# Fitting a minibinder to the small subunit of acetolactate synthase

How does a small protein grip a surface that is both oily and charged? This site on the acetolactate synthase small subunit from Eubacteriales is mostly helical, with leucine, valine and phenylalanine side chains lying among acids and bases. A binder has to cover the nonpolar groups while leaving the charged ones access to water or a partner.

Target sequence: MQEYVLSVKVANNEGVLLRVSSLFSRRCFNIKSLNAAETEVPEVSRLTIVVAGDLKVLEQIKNQLMKLHDVKEVKILTDAVCREHVIVRAGRSVEDRRGIVEVANLFRAKSVDIAEDSIMLELTGKPEKIDSFISLLKPFGIVKMVRSGISALERD

Starting binder, 64 residues: GRPVFVPEPDENGLFSERAMAFQLLRFARENYGDIDDEDERDAAIAEAYSAYEEARAAYEAARQ

Structure prediction before any mutation:
């Protein structure tokens, strides 16, 4: 099942997130990642939505989104710069420390909090790099983790 | 060259996820540690990681 990155510019009005997300829910689309923040234009926000599913269905959702009052632009991105940020606490014992440090060095992740049995790391990168980083930490234990969701802009 | 990561079993012919992870980390340090260009380094790590995942999945399937 293929993943798609949808970029939606919206006016920051009450209820816009609910209206946008409901179009995906009614069509049984799973949102894999959602990122929302203000753009360079005041009172306009960008939603970056990563979904898996059928392109024909996604095109229908795109058309319905474009009919919403608050929606200013909808694009399915085909050539984009994508980045994600993760903060993860890894390790459950002193024996895990060497592996965690080696993973951090390989990915050039930064240590942001060091405890006796665990290390909190942070990393920004392409989504597939973040996935690999998390997977290689798993053998050494992941205590907790937060991912930002994917930020994306189309290349010129 | 063009070194390819190939994980090795332990003395009993068994793999562990932790041991394979250390093998990958050692391989990457020895072969990619001096790469400064971030895109080049990421691509090299992704290739080695893909080989690691393929081997790990095959090993787990054989254990079932």
């Amino acid at each position: 099942m293929q993943e798609y990155v949808l970029s939606v510019k919206v006016a920051n009005n009450e209820g816009v997130l609910l209206r946008v997300s409901s179009l995906f829910s009614r069509r049984c689309f799973n949102i894999k990642s959602l990122n929302a923040a203000e753009t360079e234009v005041p009172e306009v926000s960008r939603l970056t939505i990563v979904v898996a599913g059928d392109l024909k269905v996604l095109e229908q959702i795109k058309n319905q989104l474009m009919k919403l009052h608050d929606v200013k632009e909808v694009k399915i991105l085909t050539d984009a710069v994508c980045r994600e940020h993760v903060i993860v606490r890894a390790g459950r014992s002193v024996e895990d420390r060497r592996g965690i440090v080696e993973v951090a060095n390989l990915f050039r992740a930064k240590s942001v909090d060091i405890a006796e049995d665990s290390i909190m790391l942070e990393l920004t990168g392409k989504p597939e790099k973040i996935d690999s980083f998390i997977s290689l930490l798993k053998p050494f234990g992941i205590v907790k983790m937060v991912r930002s969701g994917i930020s994306a802009l189309e290349r010129d | 060259g063009r070194p390819v990561f190939v994980p090795e079993p332990d003395e009993n012919g068994l793999f562990s996820e932790r041991a394979m992870a250390f093998q990958l980390l050692r391989f990457a340090r020895e072969n990619y540690g001096d790469i400064d260009d971030e895109d080049e380094r990421d691509a090299a790590i992704a290739e080695a990681y893909s080989a690691y995942e393929e081997a790990r999945a095959a090993y787990e399937a054989a254990r079932q």

The binder presents two helices and a connecting loop. Helix 1 lies against target residues including E102, L106 and F140, the loop reaches target R108, and helix 2 runs past target K129, S132 and L136. All structures and binding outcomes here are computed, with no experimental measurements behind them.

Each design alters the running best, initially the starting binder. Changes always refer to binder residues.

## E17→W + I35→W

Would these tryptophans make the binder hold on more firmly?

Result: No, it is predicted to hold far less firmly.

E17 in helix 1 rests against target P139, and the backbone of loop residue I35 hydrogen-bonds to target R108. The variant has no reliable modelled placement. The large rings may be hard to accommodate, but either could be responsible.

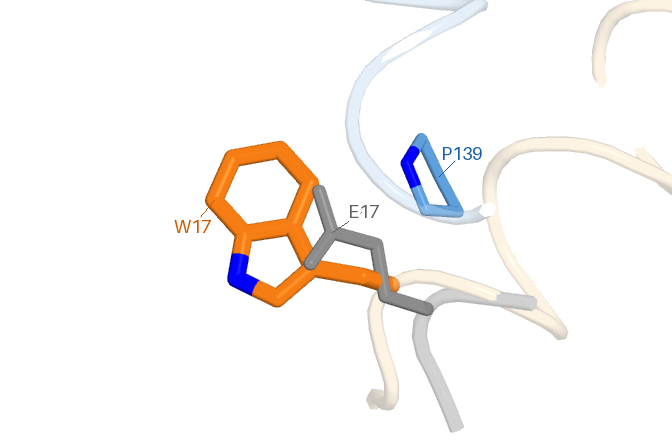
E17→W beside target P139, with the old side chain gray, the new one orange and target residues blue. In every panel, a dashed line is a polar contact in that particular model; the text counts only contacts that most of the models share.

## A21→I + A28→I

How does this variant bind compared with the running best?

Result: It is predicted to bind more weakly.

Both alanines sit in helix 1. I21 keeps target P139 and F140 and adds L136, while I28 still meets target L106. However, binder E17 loses target P139, and binder R18 loses target F140 and its hydrogen bond to E95. The branched side chains may prop the helix away from the surface.

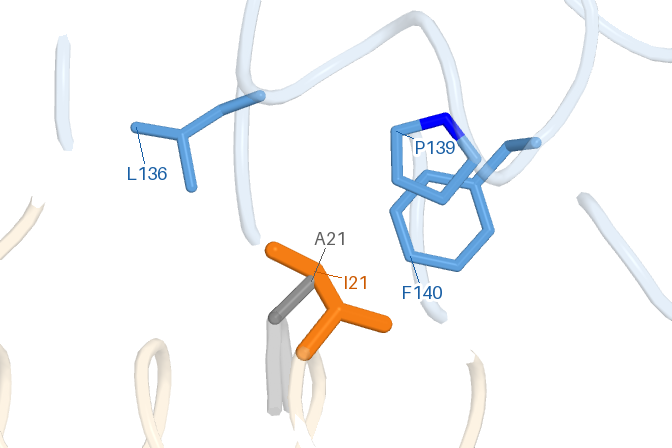
A21→I with target L136, P139 and F140.

## R18→L + D36→P + R41→T

Is this variant at least as good as the running best?

Result: No, its predicted binding falls far short.

R18 in helix 1 pairs with target D96 and hydrogen-bonds to the E95 backbone. Loop residue D36 pairs with target R108, and R41 in helix 2 hydrogen-bonds to the target's L106 backbone. No convincing complex emerges, perhaps because the replacements cannot reproduce these polar links.

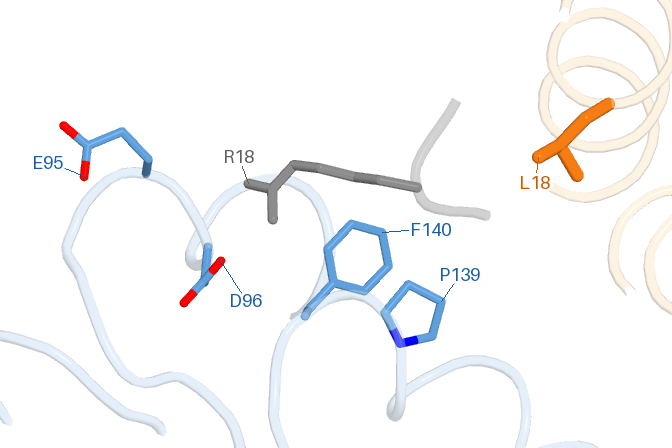
R18→L overlaid on the earlier design's pose, with target E95, D96, P139 and F140.

## F22→R + D39→G

Would these changes give a firmer hold?

Result: No, the predicted hold is far weaker.

F22 lies against target R98, G99, E102 and F140, while D39 only grazes target K126. The variant's position is uncertain. Arginine could bring a positive charge too near target R98, and glycine could loosen helix 2.

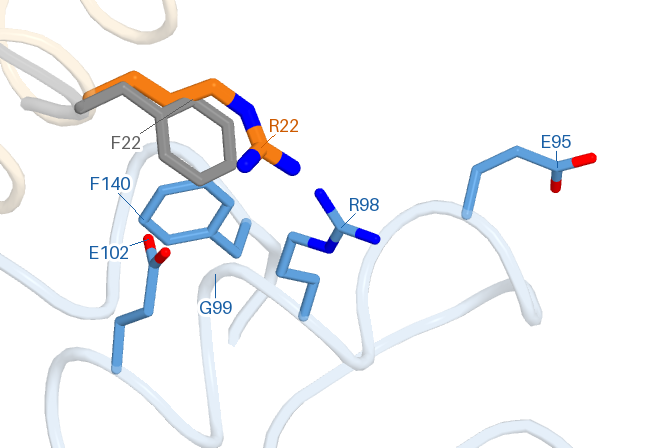
F22→R with target R98, G99, E102 and F140.

## F22→M + L24→F

How does this pair compare with the running best?

Result: It is predicted to bind more tightly and becomes the running best.

M22 keeps target G99 and F140 but gives up R98 and E102. F24, like the leucine before it, meets target L136. The loop's backbone hydrogen bond to target R108 moves from I35 to G33, and binder L25 and R41 lose their links to target L106. Flexible methionine and a broader ring may fit better, though neither can be credited alone.

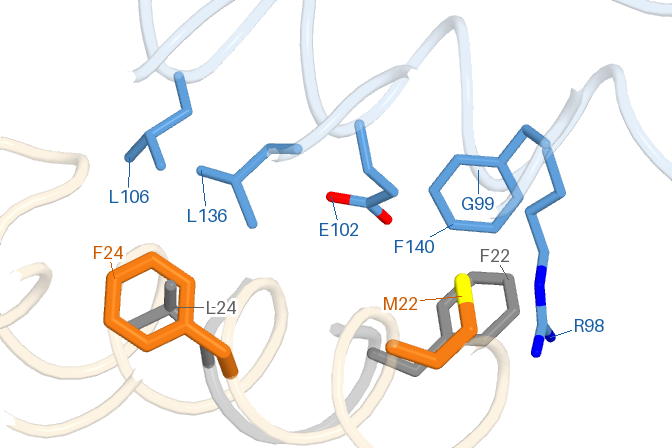
F22→M + L24→F with target R98, G99, E102, L106, L136 and F140.

## M22→Y + F24→V

Does this variant at least match the running best?

Result: No, it is predicted to fall well below it.

Y22 reaches target R98 and E102 and hydrogen-bonds to the G99 backbone, while V24 still touches target L136. Elsewhere, binder G33 loses its bond to target R108, and binder Y49 loses target S132 and its bond to S135. A rigid ring at 22 with a small neighbor at 24 may seat the helices less well.

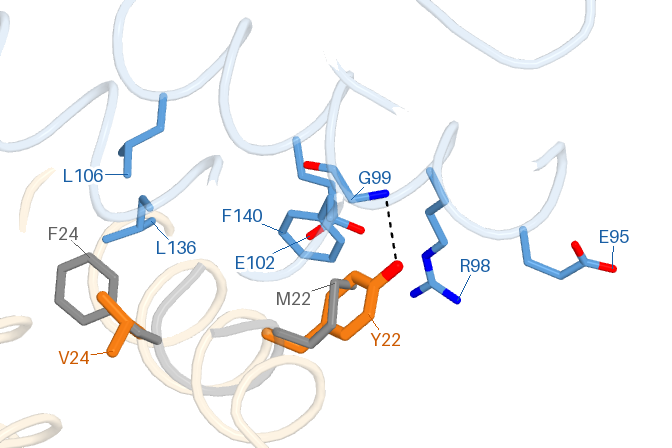
M22→Y + F24→V with target R98, G99, E102, L136 and F140.

## R18→S + E38→N + R41→W

Would this combination tighten the grip?

Result: No, the modelled grip is much looser.

S18 keeps target F140 but loses E95 and D96. N38 in helix 2 trades a salt bridge with target K129 for a hydrogen bond to R108. W41 lies against target L106 and R108 and bonds to the L106 backbone. These new contacts may not repay the lost charge pairs.

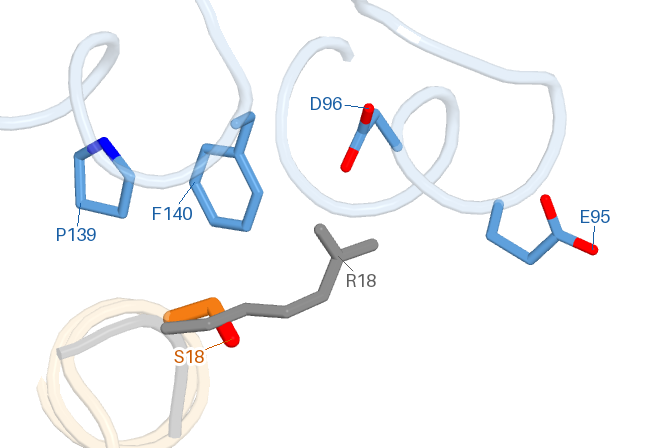
R18→S with target E95, D96, P139 and F140.

## F24→W + A28→V + D42→N

How does this variant's binding compare?

Result: It is predicted to be far weaker than that of the running best.

F24 and A28 meet target L136 and L106 respectively, and D42 in helix 2 pairs with target K129. No dependable arrangement is found for the variant. Crowding along helix 1 is plausible, although the charge at 42 disappears too.

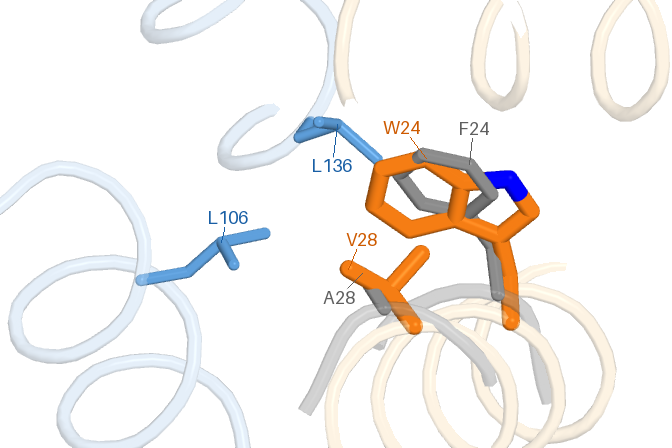
F24→W + A28→V with target L106 and L136.

## F24→M + L25→D + E38→Y

Does this design clear the bar set by the running best?

Result: No, it is predicted to miss by a wide margin.

The changes remove the ring beside target L136, the leucine against target E102, V103 and F140, and an acid paired with target K129. The complex cannot be modelled with confidence. D25 is a suspect, since it would put a negative charge between an acid and nonpolar groups.

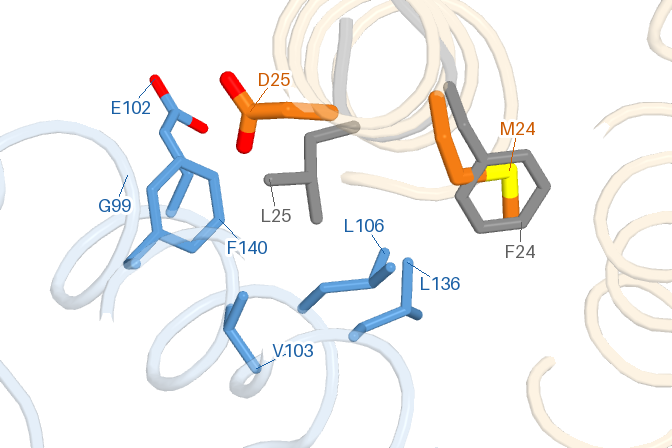
L25→D + F24→M overlaid on the earlier design's pose, with target E102, V103, L136 and F140.

## L25→A + I35→A + E53→L

Would these changes hold the target more firmly?

Result: No, less firmly, according to the prediction.

A25 keeps target E102 and V103 but no longer reaches F140. Position 35 only brushes target R108 either way. In helix 2, L53 gives up the glutamate's hydrogen bond to target S135 and finds no lasting partner. Thinner packing and the missing bond could both contribute.

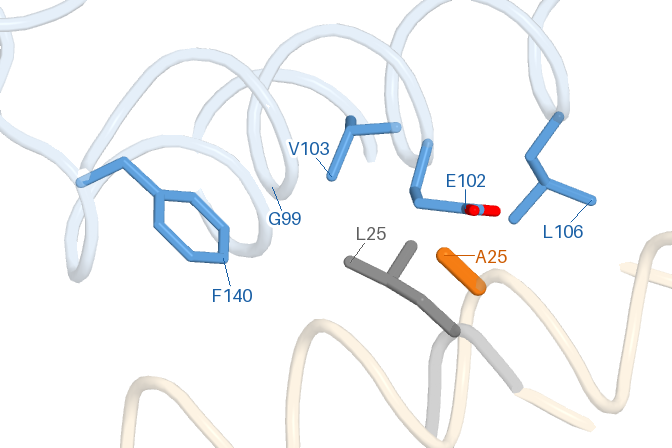
L25→A with target E102, V103, L106 and F140.

## R18→L + F24→Y

How does this pair bind relative to the running best?

Result: It is predicted to bind far more weakly.

No trustworthy binding geometry emerges. Leucine cannot make R18's polar links to target E95 and D96, and tyrosine adds a hydroxyl to the ring that meets target L136. Burying that hydroxyl could be costly, but the effects are not separated.

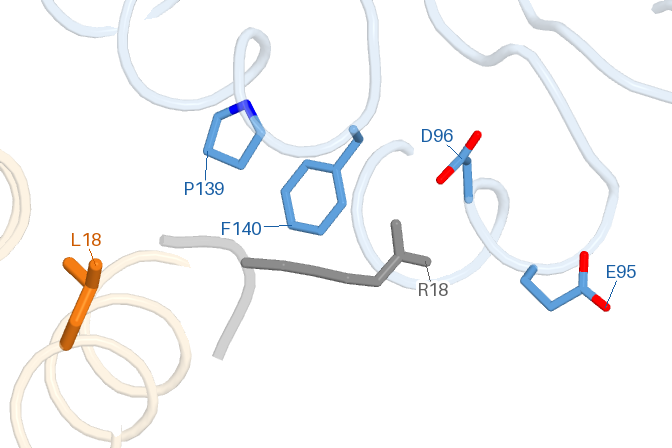
R18→L overlaid on the earlier design's pose, with target E95, D96, P139 and F140.

## L25→T + D42→S + Y49→L

Does this trio do at least as well as the running best?

Result: Yes, it surpasses it in predicted binding and becomes the running best.

T25 keeps target E102 and V103 and exchanges F140 for L106. S42 stays against target K129 without the salt bridge. L49 in helix 2 keeps target S132 and L136 but releases S135. Binder M22 now reaches target R98, and binder D39 meets target K126, while binder R29 loses its salt bridge to target E102. Smaller side chains may let the helices settle better, a gain that belongs to the trio as a whole.

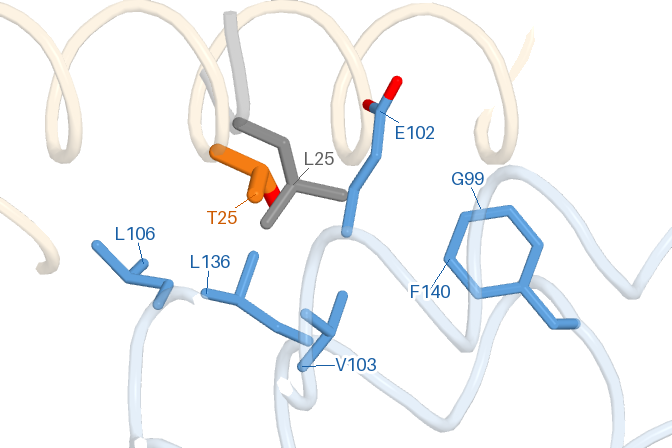
L25→T with target E102, V103, L106 and F140.

## R18→P + S42→D + L49→H

Would this set strengthen the hold?

Result: No, the predicted hold is about as firm as before, so the running best stays.

P18 gives up target E95 and D96 but rests against P139 and F140. D42 restores the salt bridge to target K129, and H49 hydrogen-bonds to target S132 and S135. Gains may offset losses here, and R18's polar links are evidently dispensable in this combination.

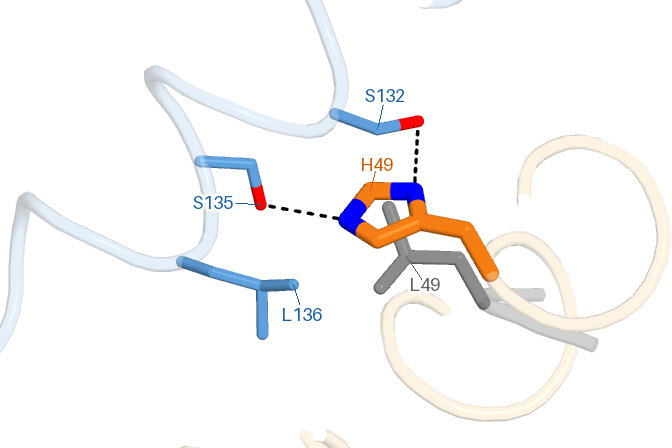
L49→H with target S132, S135 and L136.

## R41→K + I45→T + Y52→A

How do these helix 2 changes compare with the running best?

Result: They give far weaker predicted binding.

R41 lies along target R108 despite their like charges, whereas K41 scarcely reaches it. I45 covers target L106 and F107, but T45 only skims F107. A52 loses the tyrosine's contact with target L136. Together they probably strip too much packing from helix 2.

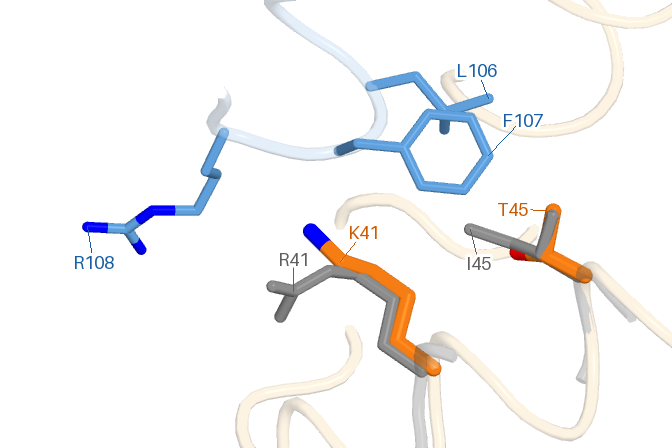
R41→K + I45→T with target L106, F107 and R108.

## R18→V + A21→W + A46→V

Does this variant keep pace with the running best?

Result: No, it is predicted to fall far behind.

R18 links to target E95 and D96, A21 nestles against target P139 and F140, and A46 in helix 2 touches target E128. The variant cannot be placed reliably. Tryptophan may overfill the space at 21, consistent with the earlier setback involving isoleucine there.

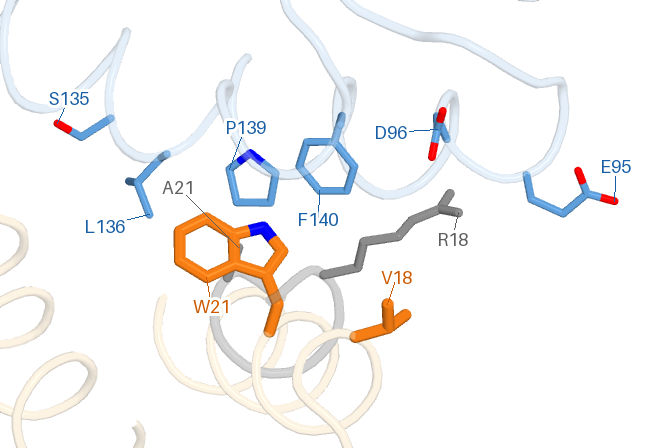
A21→W + R18→V with target E95, D96, P139 and F140.

## F24→L + L49→F + Y52→R

Would these swaps make the binder cling more firmly?

Result: No, it is expected to cling far less firmly.

L24 retains target L136, and F49 adds target S135 to S132 and L136. R52 makes only glancing contact with target S135 and L136. Binder M22, S42 and A46 lose target R98, K129 and E128 respectively. Reshaping the cluster around L136 may unsettle both helices.

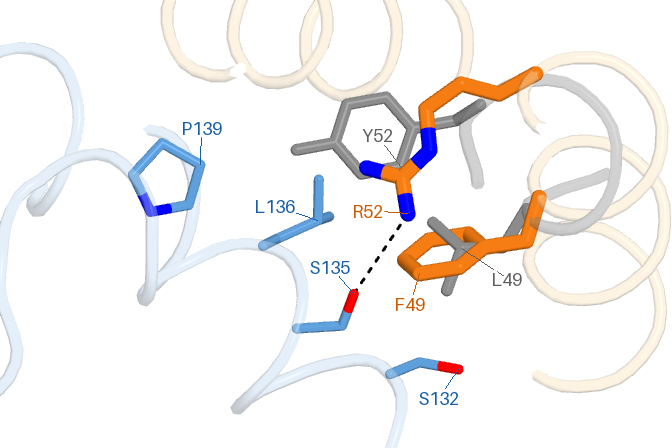
L49→F + Y52→R with target S132, S135, L136 and P139.

## R29→Q + A46→V + Y52→V

How does this design bind beside the running best?

Result: It is predicted to bind about equally well, and the running best stays.

Position 29 in helix 1 remains marginal, now brushing target N105 and L106. V46 keeps target E128, while V52 loses steady contact with target L136. That tolerance suggests the earlier setbacks involving position 52 reflect more than the missing tyrosine.

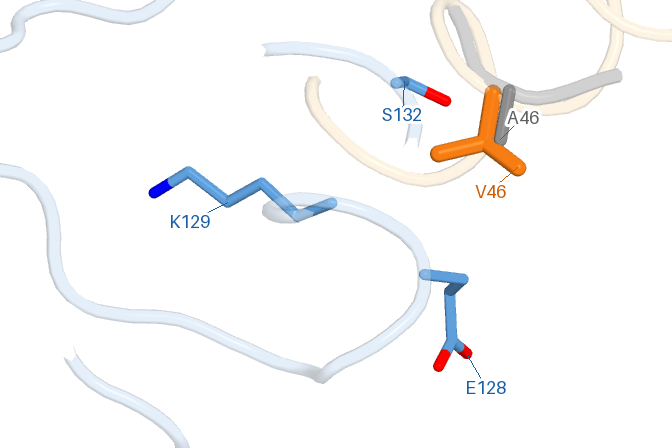
A46→V with target E128, K129 and S132.

## R18→P + T25→L + R41→Q

Does this variant meet the standard of the running best?

Result: No, its predicted binding falls short.

P18 keeps only target F140. L25 trades target L106 for F140, and Q41 makes just slight contact with target L106 and R108. Binder R29 regains its salt bridge to target E102, but binder E53 loses its bond to target S135. Proline was tolerated earlier, so suspicion leans toward 25 and 41, although its accompanying changes differed then.

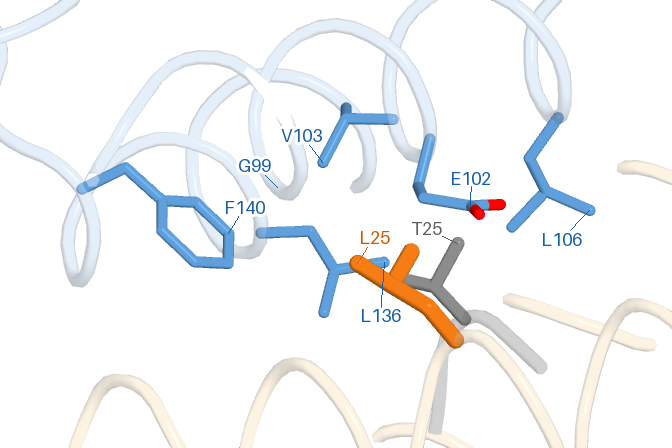
T25→L with target E102, V103, L106 and F140.

## S42→K + Y52→H + E53→P

Would these changes secure the target more firmly?

Result: No, the prediction is for a far weaker hold.

S42 touches target K129, Y52 meets target L136, and E53 hydrogen-bonds to target S135. The variant's binding position remains unresolved. Lysine could be repelled by target K126 and K129, and proline could disrupt helix 2.

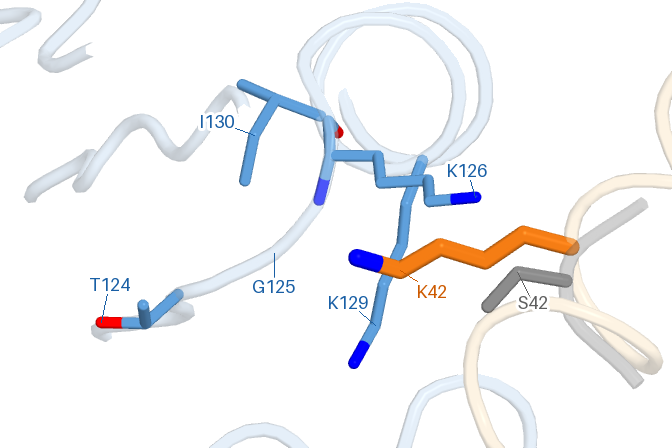
S42→K overlaid on the earlier design's pose, with target T124, G125, K126, K129 and I130.

## The final design: F22→M + L24→F + L25→T + D42→S + Y49→L

The best design overall carries these five changes and is predicted to bind far better than the starting binder, with a confidently modelled interface.

Final sequence: GRPVFVPEPDENGLFSERAMAMQFTRFARENYGDIDDEDERSAAIAEALSAYEEARAAYEAARQ

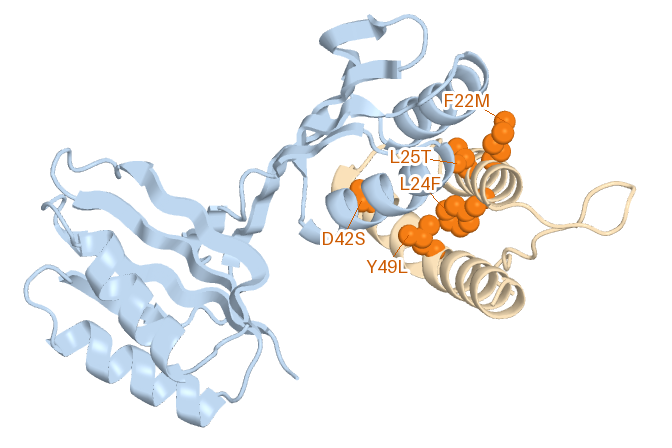
The whole final complex, with the target pale blue, the binder pale orange and side chains that differ from the start as orange spheres.

## What this target wants

The predictions favor closely fitted packing over target V103, L106, F107, L136, P139 and F140. On binder helix 1, that means small alanines at 21 and 28, flexible methionine at 22, phenylalanine at 24 and compact threonine at 25. On helix 2, isoleucine at 45 covers target L106 and F107, and leucine at 49 meets target S132 and L136. Because changes always come in groups, these preferences are inferences.

Polar contacts surround that core. Binder R18 pairs with target D96, binder E38 and D39 pair with target K129 and K126, and binder E53 bonds to target S135. The binder's G33 backbone and R41 side chain engage target R108, and every design that replaces R41 is predicted to do worse. Positions 18, 29, 42, 46, 49 and 52 allow some variation in the right combinations.

The predictions argue against bulk at 21 and 28, charge at 22 or 25, lysine at 42, and glycine or proline within helix 2. They also caution against adding contacts for their own sake, since a side chain that touches more of the target can accompany weaker predicted binding.